# Reading a Charged Strand: A Nanobody Against a PadR-Family Regulator

A single arginine gives this site its character. It sits on a strand, its positive charge within reach of a binder's acidic side chains, with small and nonpolar residues close by. The target is the PadR N-terminal domain-containing transcription regulator from Streptomyces, a member of a family of DNA-binding proteins. The binder is a nanobody. All structures and outcomes described here were computed by a model; none was measured.

Target sequence: MRLTTPTRTVLLTLLEDPSRAHYGLEICEKTGLFSGTVYPVLARLEKYGWLESAWETTQEPDDGGAGLARPRRHYYRFTATGAAEARAELARRAQRGCGPWYVPEGGT

Starting nanobody sequence: QVQLVESGGGLVQAGGSLRLSCGASGTTFRFDLMGWYRQASGKQRELVASIFSNGTPEYADSVKGRFTISRDNAKNTVYLQMNSLKPEDTAVYYCKAEYIKYKNYYWYWGQGTQVTVSS

Modelled complex:
Amino acid sequence: MRLTTPTRTVLLTLLEDPSRAHYGLEICEKTGLFSGTVYPVLARLEKYGWLESAWETTQEPDDGGAGLARPRRHYYRFTATGAAEARAELARRAQRGCGPWYVPEGGT
Amino acid sequence: QVQLVESGGGLVQAGGSLRLSCGASGTTFRFDLMGWYRQASGKQRELVASIFSNGTPEYADSVKGRFTISRDNAKNTVYLQMNSLKPEDTAVYYCKAEYIKYKNYYWYWGQGTQVTVSS
């Protein structure tokens, strides 16, 4: 899977708490990315099999209780293998792009 | 009606061990993910350990090497073996279990069990 800068940012954010389900607005807030960037990334990660998503079925007071009924949240969570596979791919990318001046290896 | 019941908490000396158990009743669904969270007085609830139905675990850095999570899928039960306990491990420990079915996210919390580690 190709890790664009927005994809890497989303993955690093989710890996801070890899067992928790996160909703889309929460991810936008934590990453500082717009929803038009975040939701396509989440969709690709789900299609690739690293994330799974589902709609909220019970209303838990997890955001401090904003009064009247809020729209149902759409949660995203790593699949059983997704966190480990994401970590492995991020580690491969860090080896290639480490430092402020990445110079491609000549001839190896 | 799904209910999660924790057991195994209590008072223990620093360096000691406890084993927490959390059993689920009221469902025939196998949970995709089961885990333990803790909340110390005045702090936010934090992940301690979780385990997917395939046995893949996750641990908070603060407990790696001391705590071991396991599960019994046939009983919908999760266990936390806590060794080398420190006063900093003092908290209410909550079981969480969740699954996704037909694009619907279901999650459940236990009532919590107190773990107190005296120095």
């Amino acid at each position: 899977m190709r890790l664009t800068t927005p994809t890497r940012t989303v993955l690093l954010t989710l890996l801070e708490d890899p067992s928790r389900a996160h909703y889309g607005l929460e991810i936008c807030e934590k990453t500082g990315l717009f929803s038009g960037t975040v939701y396509p990334v989440l969709a690709r990660l789900e299609k690739y099999g690293w994330l799974e998503s589902a709609w909220e079925t019970t209303q838990e007071p997890d955001d401090g209780g904003a009064g009247l009924a809020r729209p149902r949240r759409h949660y995203y969570r790593f699949t059983a293998t997704g966190a480990a596979e994401a970590r492995a791919e991020l580690a491969r990318r860090a080896q290639r792009g480490c430092g402020p001046w990445y110079v491609p290896e000549g001839g190896t | 009606q799904v209910q999660l019941v924790e057991s195994g908490g209590g008072l223990v000396q620093a360096g000691g061990s406890l084993r927490l158990s959390c059993g689920a009743s009221g469902t025939t669904f196998r949970f995709d993910l089961m885990g333990w969270y803790r909340q110390a007085s005045g702090k936010q609830r934090e992940l301690v350990a979780s385990i997917f139905s395939n046995g893949t675990p996750e641990y908070a850095d603060s407990v790696k090497g001391r705590f071991t999570i396991s599960r019994d899928n046939a009983k919908n039960t999760v266990y936390l073996q806590m060794n080398s306990l420190k006063p900093e491990d003092t908290a209410v420990y909550y079981c969480k279990a969740e699954y996704i079915k037909y694009k619907n996210y279901y999650w459940y919390w236990g009532q919590g069990t107190q773990v107190t580690v005296s120095s």

Residues are numbered sequentially along each chain as shown, not by an antibody scheme. The arginine is target R77. In the starting design, binder D32 in CDR1 and E98 in CDR3 both formed salt bridges with it, although D32 also lay near the like-charged target residue E52. In CDR2, S50 hydrogen-bonded to target S19, and F52 packed against T79 and A80. Further along CDR3, I100 packed on target E52 and A54, K103 paired with E46, and the backbones of K103 and Y105 bonded to the target strand at W55. This design was the first template.

## 1. L33I and E58N

The first step changed two binder residues. L33, in CDR1, packed on target S19. E58, at the edge of CDR2, lay against P18 and formed a salt bridge with R87. L33I kept a nonpolar side chain but changed its branching; E58N removed a negative charge.

The pair is predicted to strengthen binding, and both mutations entered the template. I33 still touched S19 and now also reached R77, while N58 kept P18 but lost the salt bridge. The extra contact at R77 may have helped, but the contacts do not show why losing an ion pair was tolerated.

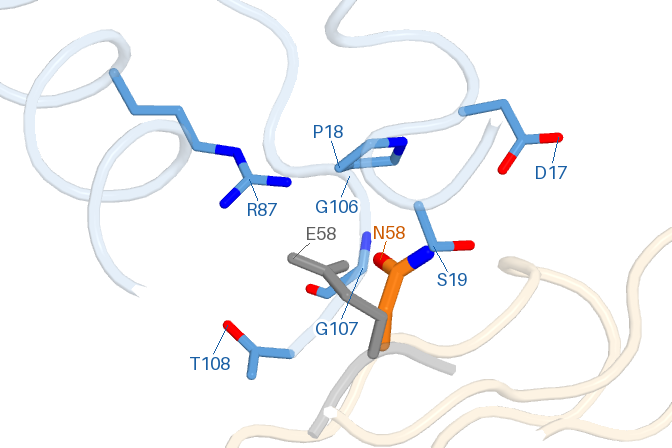
The E58N mutation near target residues P18 and R87, with the old side chain in gray, the new one in orange and the target in blue. These views use one predicted model apiece and draw its polar contacts as dashes; a bond that most other predictions lack is treated as absent in the text.

## 2. E98R and W107F

Both mutations fell in CDR3. E98 held its salt bridge with target R77, and W107 packed on E56. E98R replaced a negative charge with a positive one; W107F kept an aromatic ring but made it smaller.

The modelled interface deteriorated severely, so the template was unchanged. The model found no reliable placement for the variant, leaving its new contacts unknown. A likely reason is that R98 would have set a positive charge against the positive charge of R77. The share owed to W107F cannot be separated.

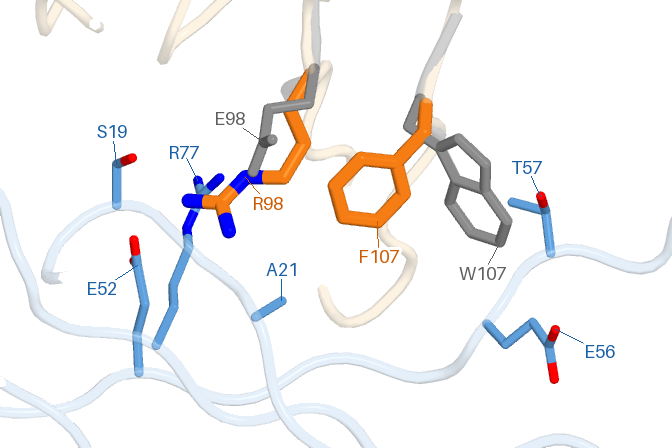
E98R and W107F laid onto the earlier design's pose, near target residues R77 and E56.

## 3. F52L and E98R

Here E98R was paired with a CDR2 mutation. F52 packed its aromatic ring on target T79 and A80, and E98 again supplied the salt bridge to R77. F52L kept the position nonpolar but gave up the ring.

Predicted binding was far weaker, and the template stayed in place. Once more the model could not settle the variant at the site. Charge repulsion at R77 remains a plausible cause, but the loss of aromatic surface at position 52 came with it, and this step cannot divide the blame.

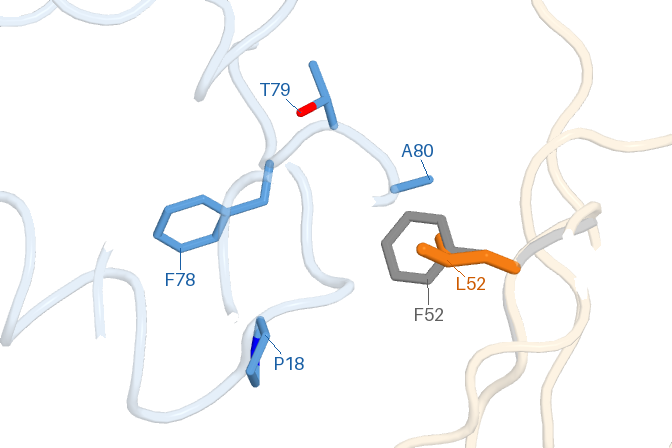
F52L laid onto the earlier design's pose, near target residues T79 and A80.

## 4. D32G and N104L

D32 in CDR1 formed a salt bridge with target R77 while sitting near the acidic E52. N104 in CDR3 packed on T57. D32G removed a whole charged side chain, and N104L exchanged a polar side chain for a nonpolar one.

The combination is predicted to weaken binding greatly; neither mutation was kept. No dependable arrangement emerged for either new residue. Glycine cannot supply the negative charge that had faced R77, which may account for part of the loss, though the effect of N104L is not isolated.

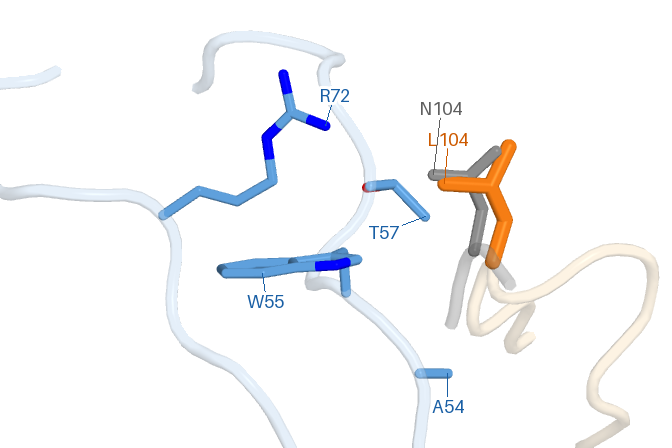
N104L near target residues T57 and R72.

## 5. N104I and Y105I

Two neighbours in CDR3 changed together. N104 packed on target T57. Y105 packed on A21 and Y75, while its backbone bonded to W55 and T57. Both positions received isoleucine, which is nonpolar and has no aromatic ring.

The modelled interface improved, and the template now carried I104 and I105. I104 still packed on T57. I105 touched A54 and Y75 and kept the backbone bond with W55, but the one with T57 was gone. Elsewhere, E98 now packed on R77 as well, and W107 on Y75. Better burial of nonpolar surface is a reasonable inference, shared between the two mutations.

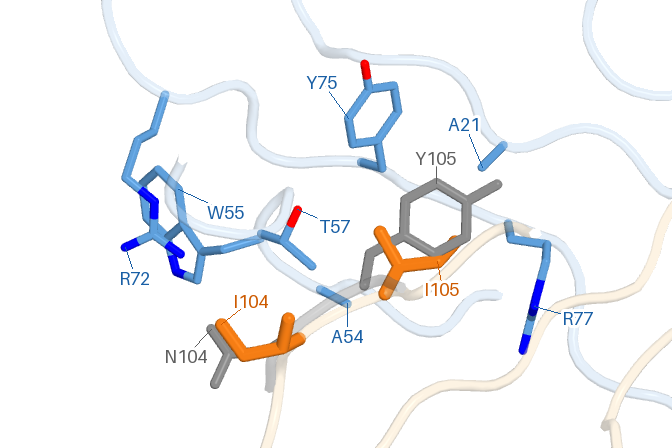
N104I and Y105I near target residues A54, T57 and Y75.

## 6. R30S and Y106T

R30 in CDR1 had no steady contact with the target. Y106 in CDR3 packed on target T57. R30S removed a positive charge, while Y106T replaced a large aromatic side chain with a small polar one.

Predicted binding was essentially unchanged, and the template was retained. S30 also made no steady contact, and T106 formed a hydrogen bond to T57. That polar contact may have made up for the lost aromatic packing.

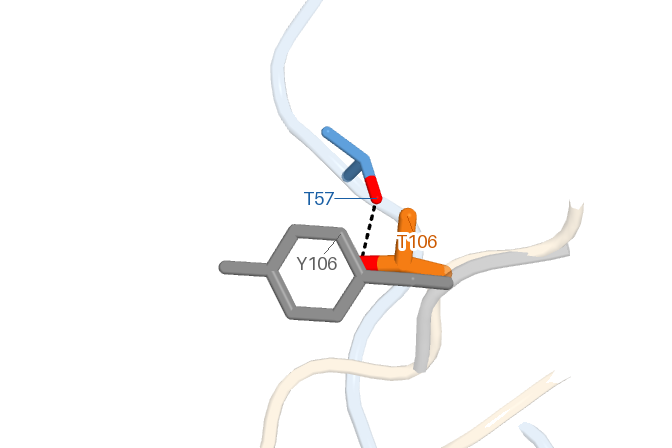
Y106T beside target residue T57.

## 7. Y99R and Y106T

Y106T returned with a different partner. Y99, in CDR3, had no steady contact with the target, while Y106 packed on target T57. Y99R introduced a positive charge.

The model again saw no meaningful change, and the template stood. R99 found no steady partner, and T106 made only marginal contact with T57. D32 lost its salt bridge with R77 along with its closeness to E52, while binder N54 packed on A80 and hydrogen-bonded to that residue's backbone. The gain at A80 may have offset the loss at R77.

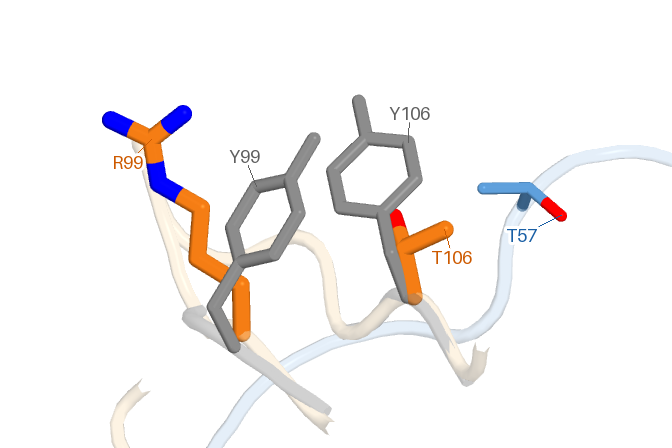
Y99R and Y106T, with target residue T57 shown.

## 8. S50Y and F52L

This step altered two contact residues in CDR2. S50 hydrogen-bonded to target S19, and F52 packed on T79 and A80. S50Y put a bulky aromatic group in place of a small polar one, while F52L again removed a ring.

Binding is predicted to be much weaker, so the template did not change. The variant had no trustworthy placement. Size offers one possible explanation: tyrosine may be too large where serine had fitted beside S19. F52L could equally have contributed.

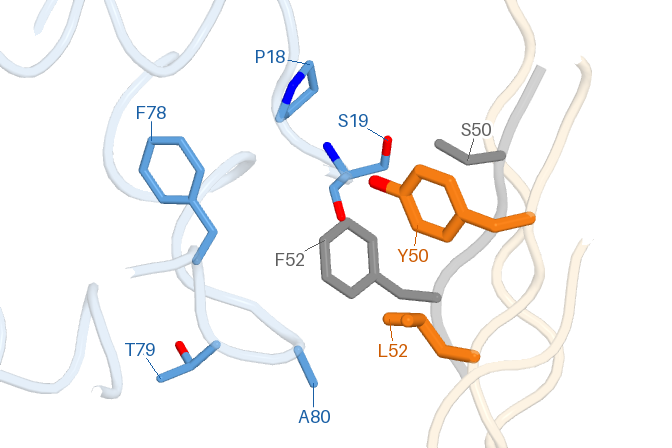
S50Y and F52L near target residues S19, T79 and A80.

## 9. D32E and N54K

D32 paired with target R77 near E52, and N54 in CDR2 made only slight contact with A80 and T81. D32E preserved the negative charge on a longer side chain; N54K added a positive charge.

The modelled interface deteriorated sharply, and both mutations were set aside. The model gave no clear position for either replacement. Since D32E kept the charge and N54 had touched the target only lightly, the contacts do not explain so large a loss.

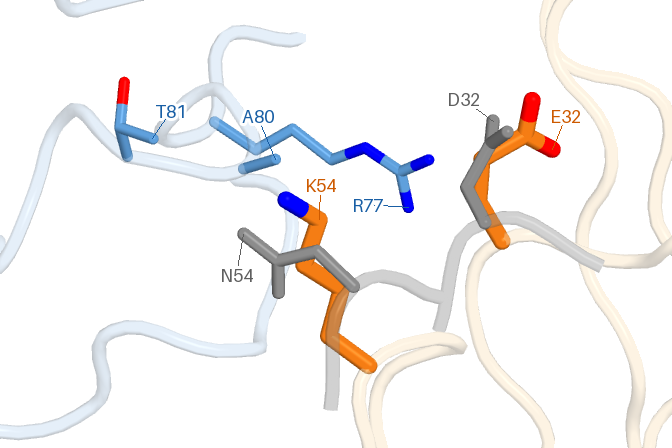
D32E and N54K near target residues R77, A80 and T81.

## 10. I33A and I104N

I33 packed on target S19 and R77, and I104 packed on T57. I33A shortened the nonpolar side chain in CDR1. I104N put back the polar residue of the starting design, this time beside I105.

Predicted binding was plainly weaker, leaving the template as before. A33 kept S19 but lost R77, and N104 exchanged T57 for a hydrogen bond to R72. F52 gained packing on S19 and A83, while E98 no longer packed on R77. Both mutations reduced nonpolar surface, a likely but unseparated cause.

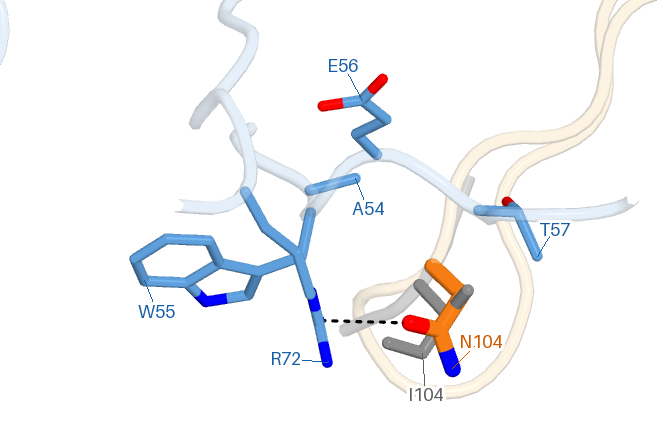
I104N near target residues T57 and R72.

## 11. I105A and W107V

I105 packed on target A54 and Y75 and shared a backbone bond with W55. W107 packed on Y75. I105A trimmed the first side chain, and W107V replaced a large aromatic one with a small nonpolar one.

The pair is predicted to weaken binding drastically, and the template held. No credible new contacts could be assigned. Both mutations shrank side chains that had met Y75, so lost packing there is a sensible inference.

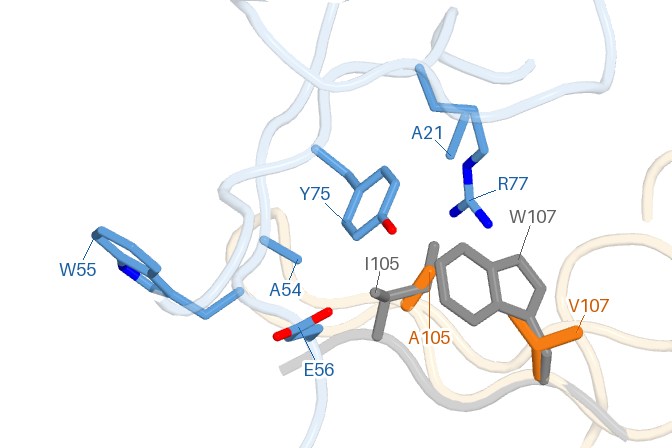
I105A and W107V laid onto the earlier design's pose, near target residues A54 and Y75.

## 12. F52L and I105Y

F52 lay on target T79 and A80, while I105 packed on A54 and Y75 and bonded through its backbone to W55. F52L removed aromatic surface. I105Y brought back the starting tyrosine, now next to I104 instead of N104.

Predicted binding fell steeply; the template kept F52 and I105. The model left the variant without a secure placement. The shared cost could reflect the missing ring at position 52, but the earlier acceptance of Y105 beside N104 argues against calling tyrosine unsuitable in every context.

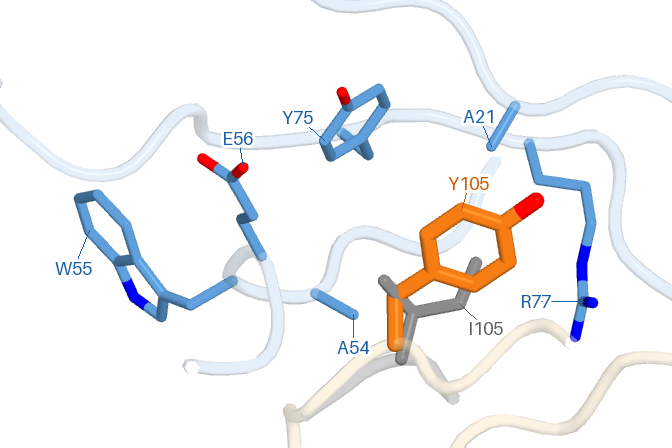
I105Y near target residues A54, W55 and Y75.

## 13. D32Q and K103R

D32 formed its salt bridge with target R77 near E52. K103 in CDR3 paired with E46 and shared a backbone bond with W55. D32Q kept a polar side chain but removed the charge; K103R kept a positive charge in a larger group.

The modelled interface became far worse, and neither mutation was adopted. Q32 hydrogen-bonded to R77, and R103 kept the backbone bond with W55 but lost the salt bridge with E46. Weaker electrostatic pairing at both positions is the likely reason.

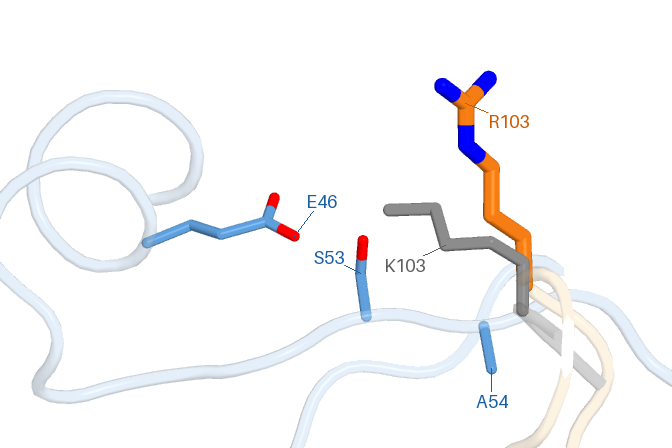
K103R near target residues E46 and S53.

## 14. I105Y and W107E

I105 again contributed nonpolar packing on target A54 and Y75 plus a backbone bond with W55, and W107 packed on Y75. I105Y restored a larger, partly polar ring. W107E replaced an aromatic side chain with a negatively charged one.

Binding is predicted to be far weaker, and the template was left alone. Neither residue had a dependable new position. Glutamate cannot offer the aromatic surface that had met Y75, which may explain some of the damage, though I105Y was present too.

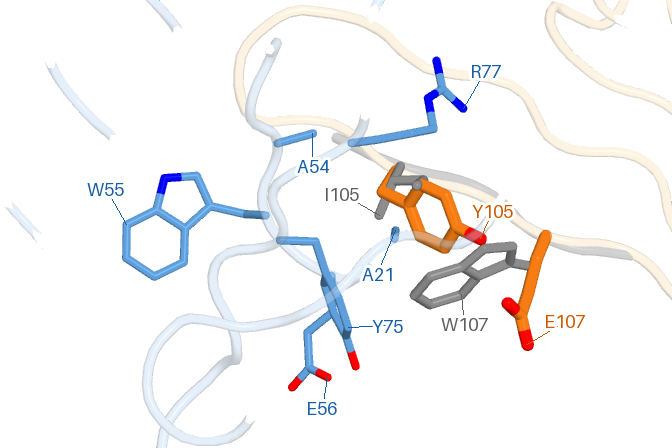
I105Y and W107E laid onto the earlier design's pose, near target residues A54 and Y75.

## 15. I104N and W107A

I104 packed on target T57, and W107 on Y75. I104N made the first position polar again, while W107A cut the second down to a small nonpolar side chain.

A large loss of predicted binding followed, with no change to the template. The variant's contacts could not be resolved with confidence. Removing most of the surface at W107 is a plausible contributor, alongside the loss of nonpolar character at position 104.

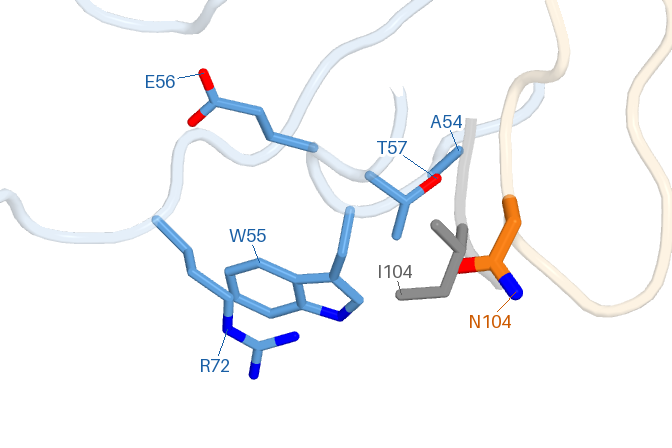
I104N near target residues T57 and R72.

## 16. D32E and Y106M

D32 held its salt bridge with target R77 close to E52, and Y106 packed on T57. D32E lengthened the acidic side chain, and Y106M exchanged an aromatic ring for a flexible nonpolar chain.

Predicted binding was weaker, though not drastically so, and the template was kept. E32 preserved both the salt bridge and the nearby like charge, while M106 only grazed T57. These contacts do not settle the cause, especially as Y106T had earlier left a similarly slight contact without a predicted penalty.

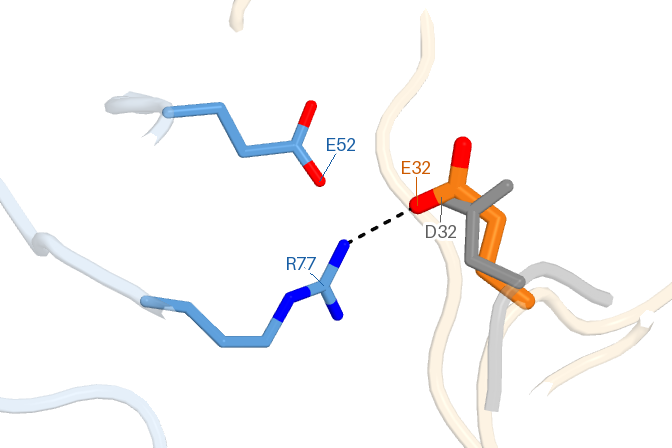
D32E near target residues E52 and R77.

## The Finished Design

The best design was the template set by N104I and Y105I, which also carried L33I and E58N. It is predicted to bind far more strongly than the starting nanobody, although the model's confidence in its interface is only moderate.

Final nanobody sequence: QVQLVESGGGLVQAGGSLRLSCGASGTTFRFDIMGWYRQASGKQRELVASIFSNGTPNYADSVKGRFTISRDNAKNTVYLQMNSLKPEDTAVYYCKAEYIKYKIIYWYWGQGTQVTVSS

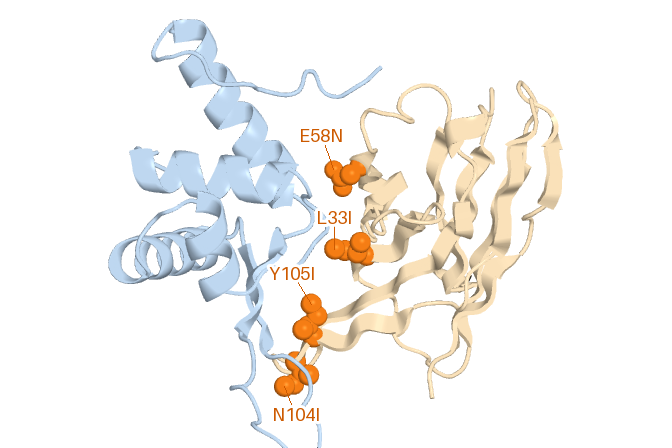
The whole final complex, with the target in pale blue, the binder in pale orange and the side chains that differ from the start as orange spheres.

## What This Target Wants

The predictions favor negative charge facing target R77. E98 is the clearest case: both steps that reversed its charge were severe losses, though each carried a second mutation. D32 also appears best left as aspartate. Glycine, glutamine and glutamate all appeared in weakened variants, yet one neutral variant lost the D32 salt bridge, so that contact may not be indispensable. K103 suits acidic E46; its one replacement, arginine, lost that pairing in a combined mutation.

Around these charges, the site favors fitted nonpolar and aromatic surface. F52 belongs against T79 and A80, since every step with leucine there was far worse, always in company. W107 likewise seems to need its full ring system: phenylalanine, valine, glutamate and alanine all came with large losses, never tested alone. Isoleucine at 104 and 105 is favored as a pair, packing on T57, A54 and Y75. Going back to asparagine or tyrosine, or trimming I105 to alanine, accompanied weaker predictions. At position 33, isoleucine reaches both S19 and R77, whereas alanine lost R77.

Small polar residues have their place too. S50 suits S19, and a bulky tyrosine there is a risk. N58 shows that the E58 salt bridge with R87 could be given up within a favorable pair. Y106 is more permissive, since threonine was neutral twice, while methionine's effect remains tangled with D32E. Positions 30 and 99 made no steady contact and offered no predicted gain.

For a new binder, the predictions favor keeping acidic groups at R77, a basic one at E46, and broad nonpolar packing along A54, T57, Y75, T79 and A80. They advise against positive charge facing R77 and against shrinking the aromatic anchors.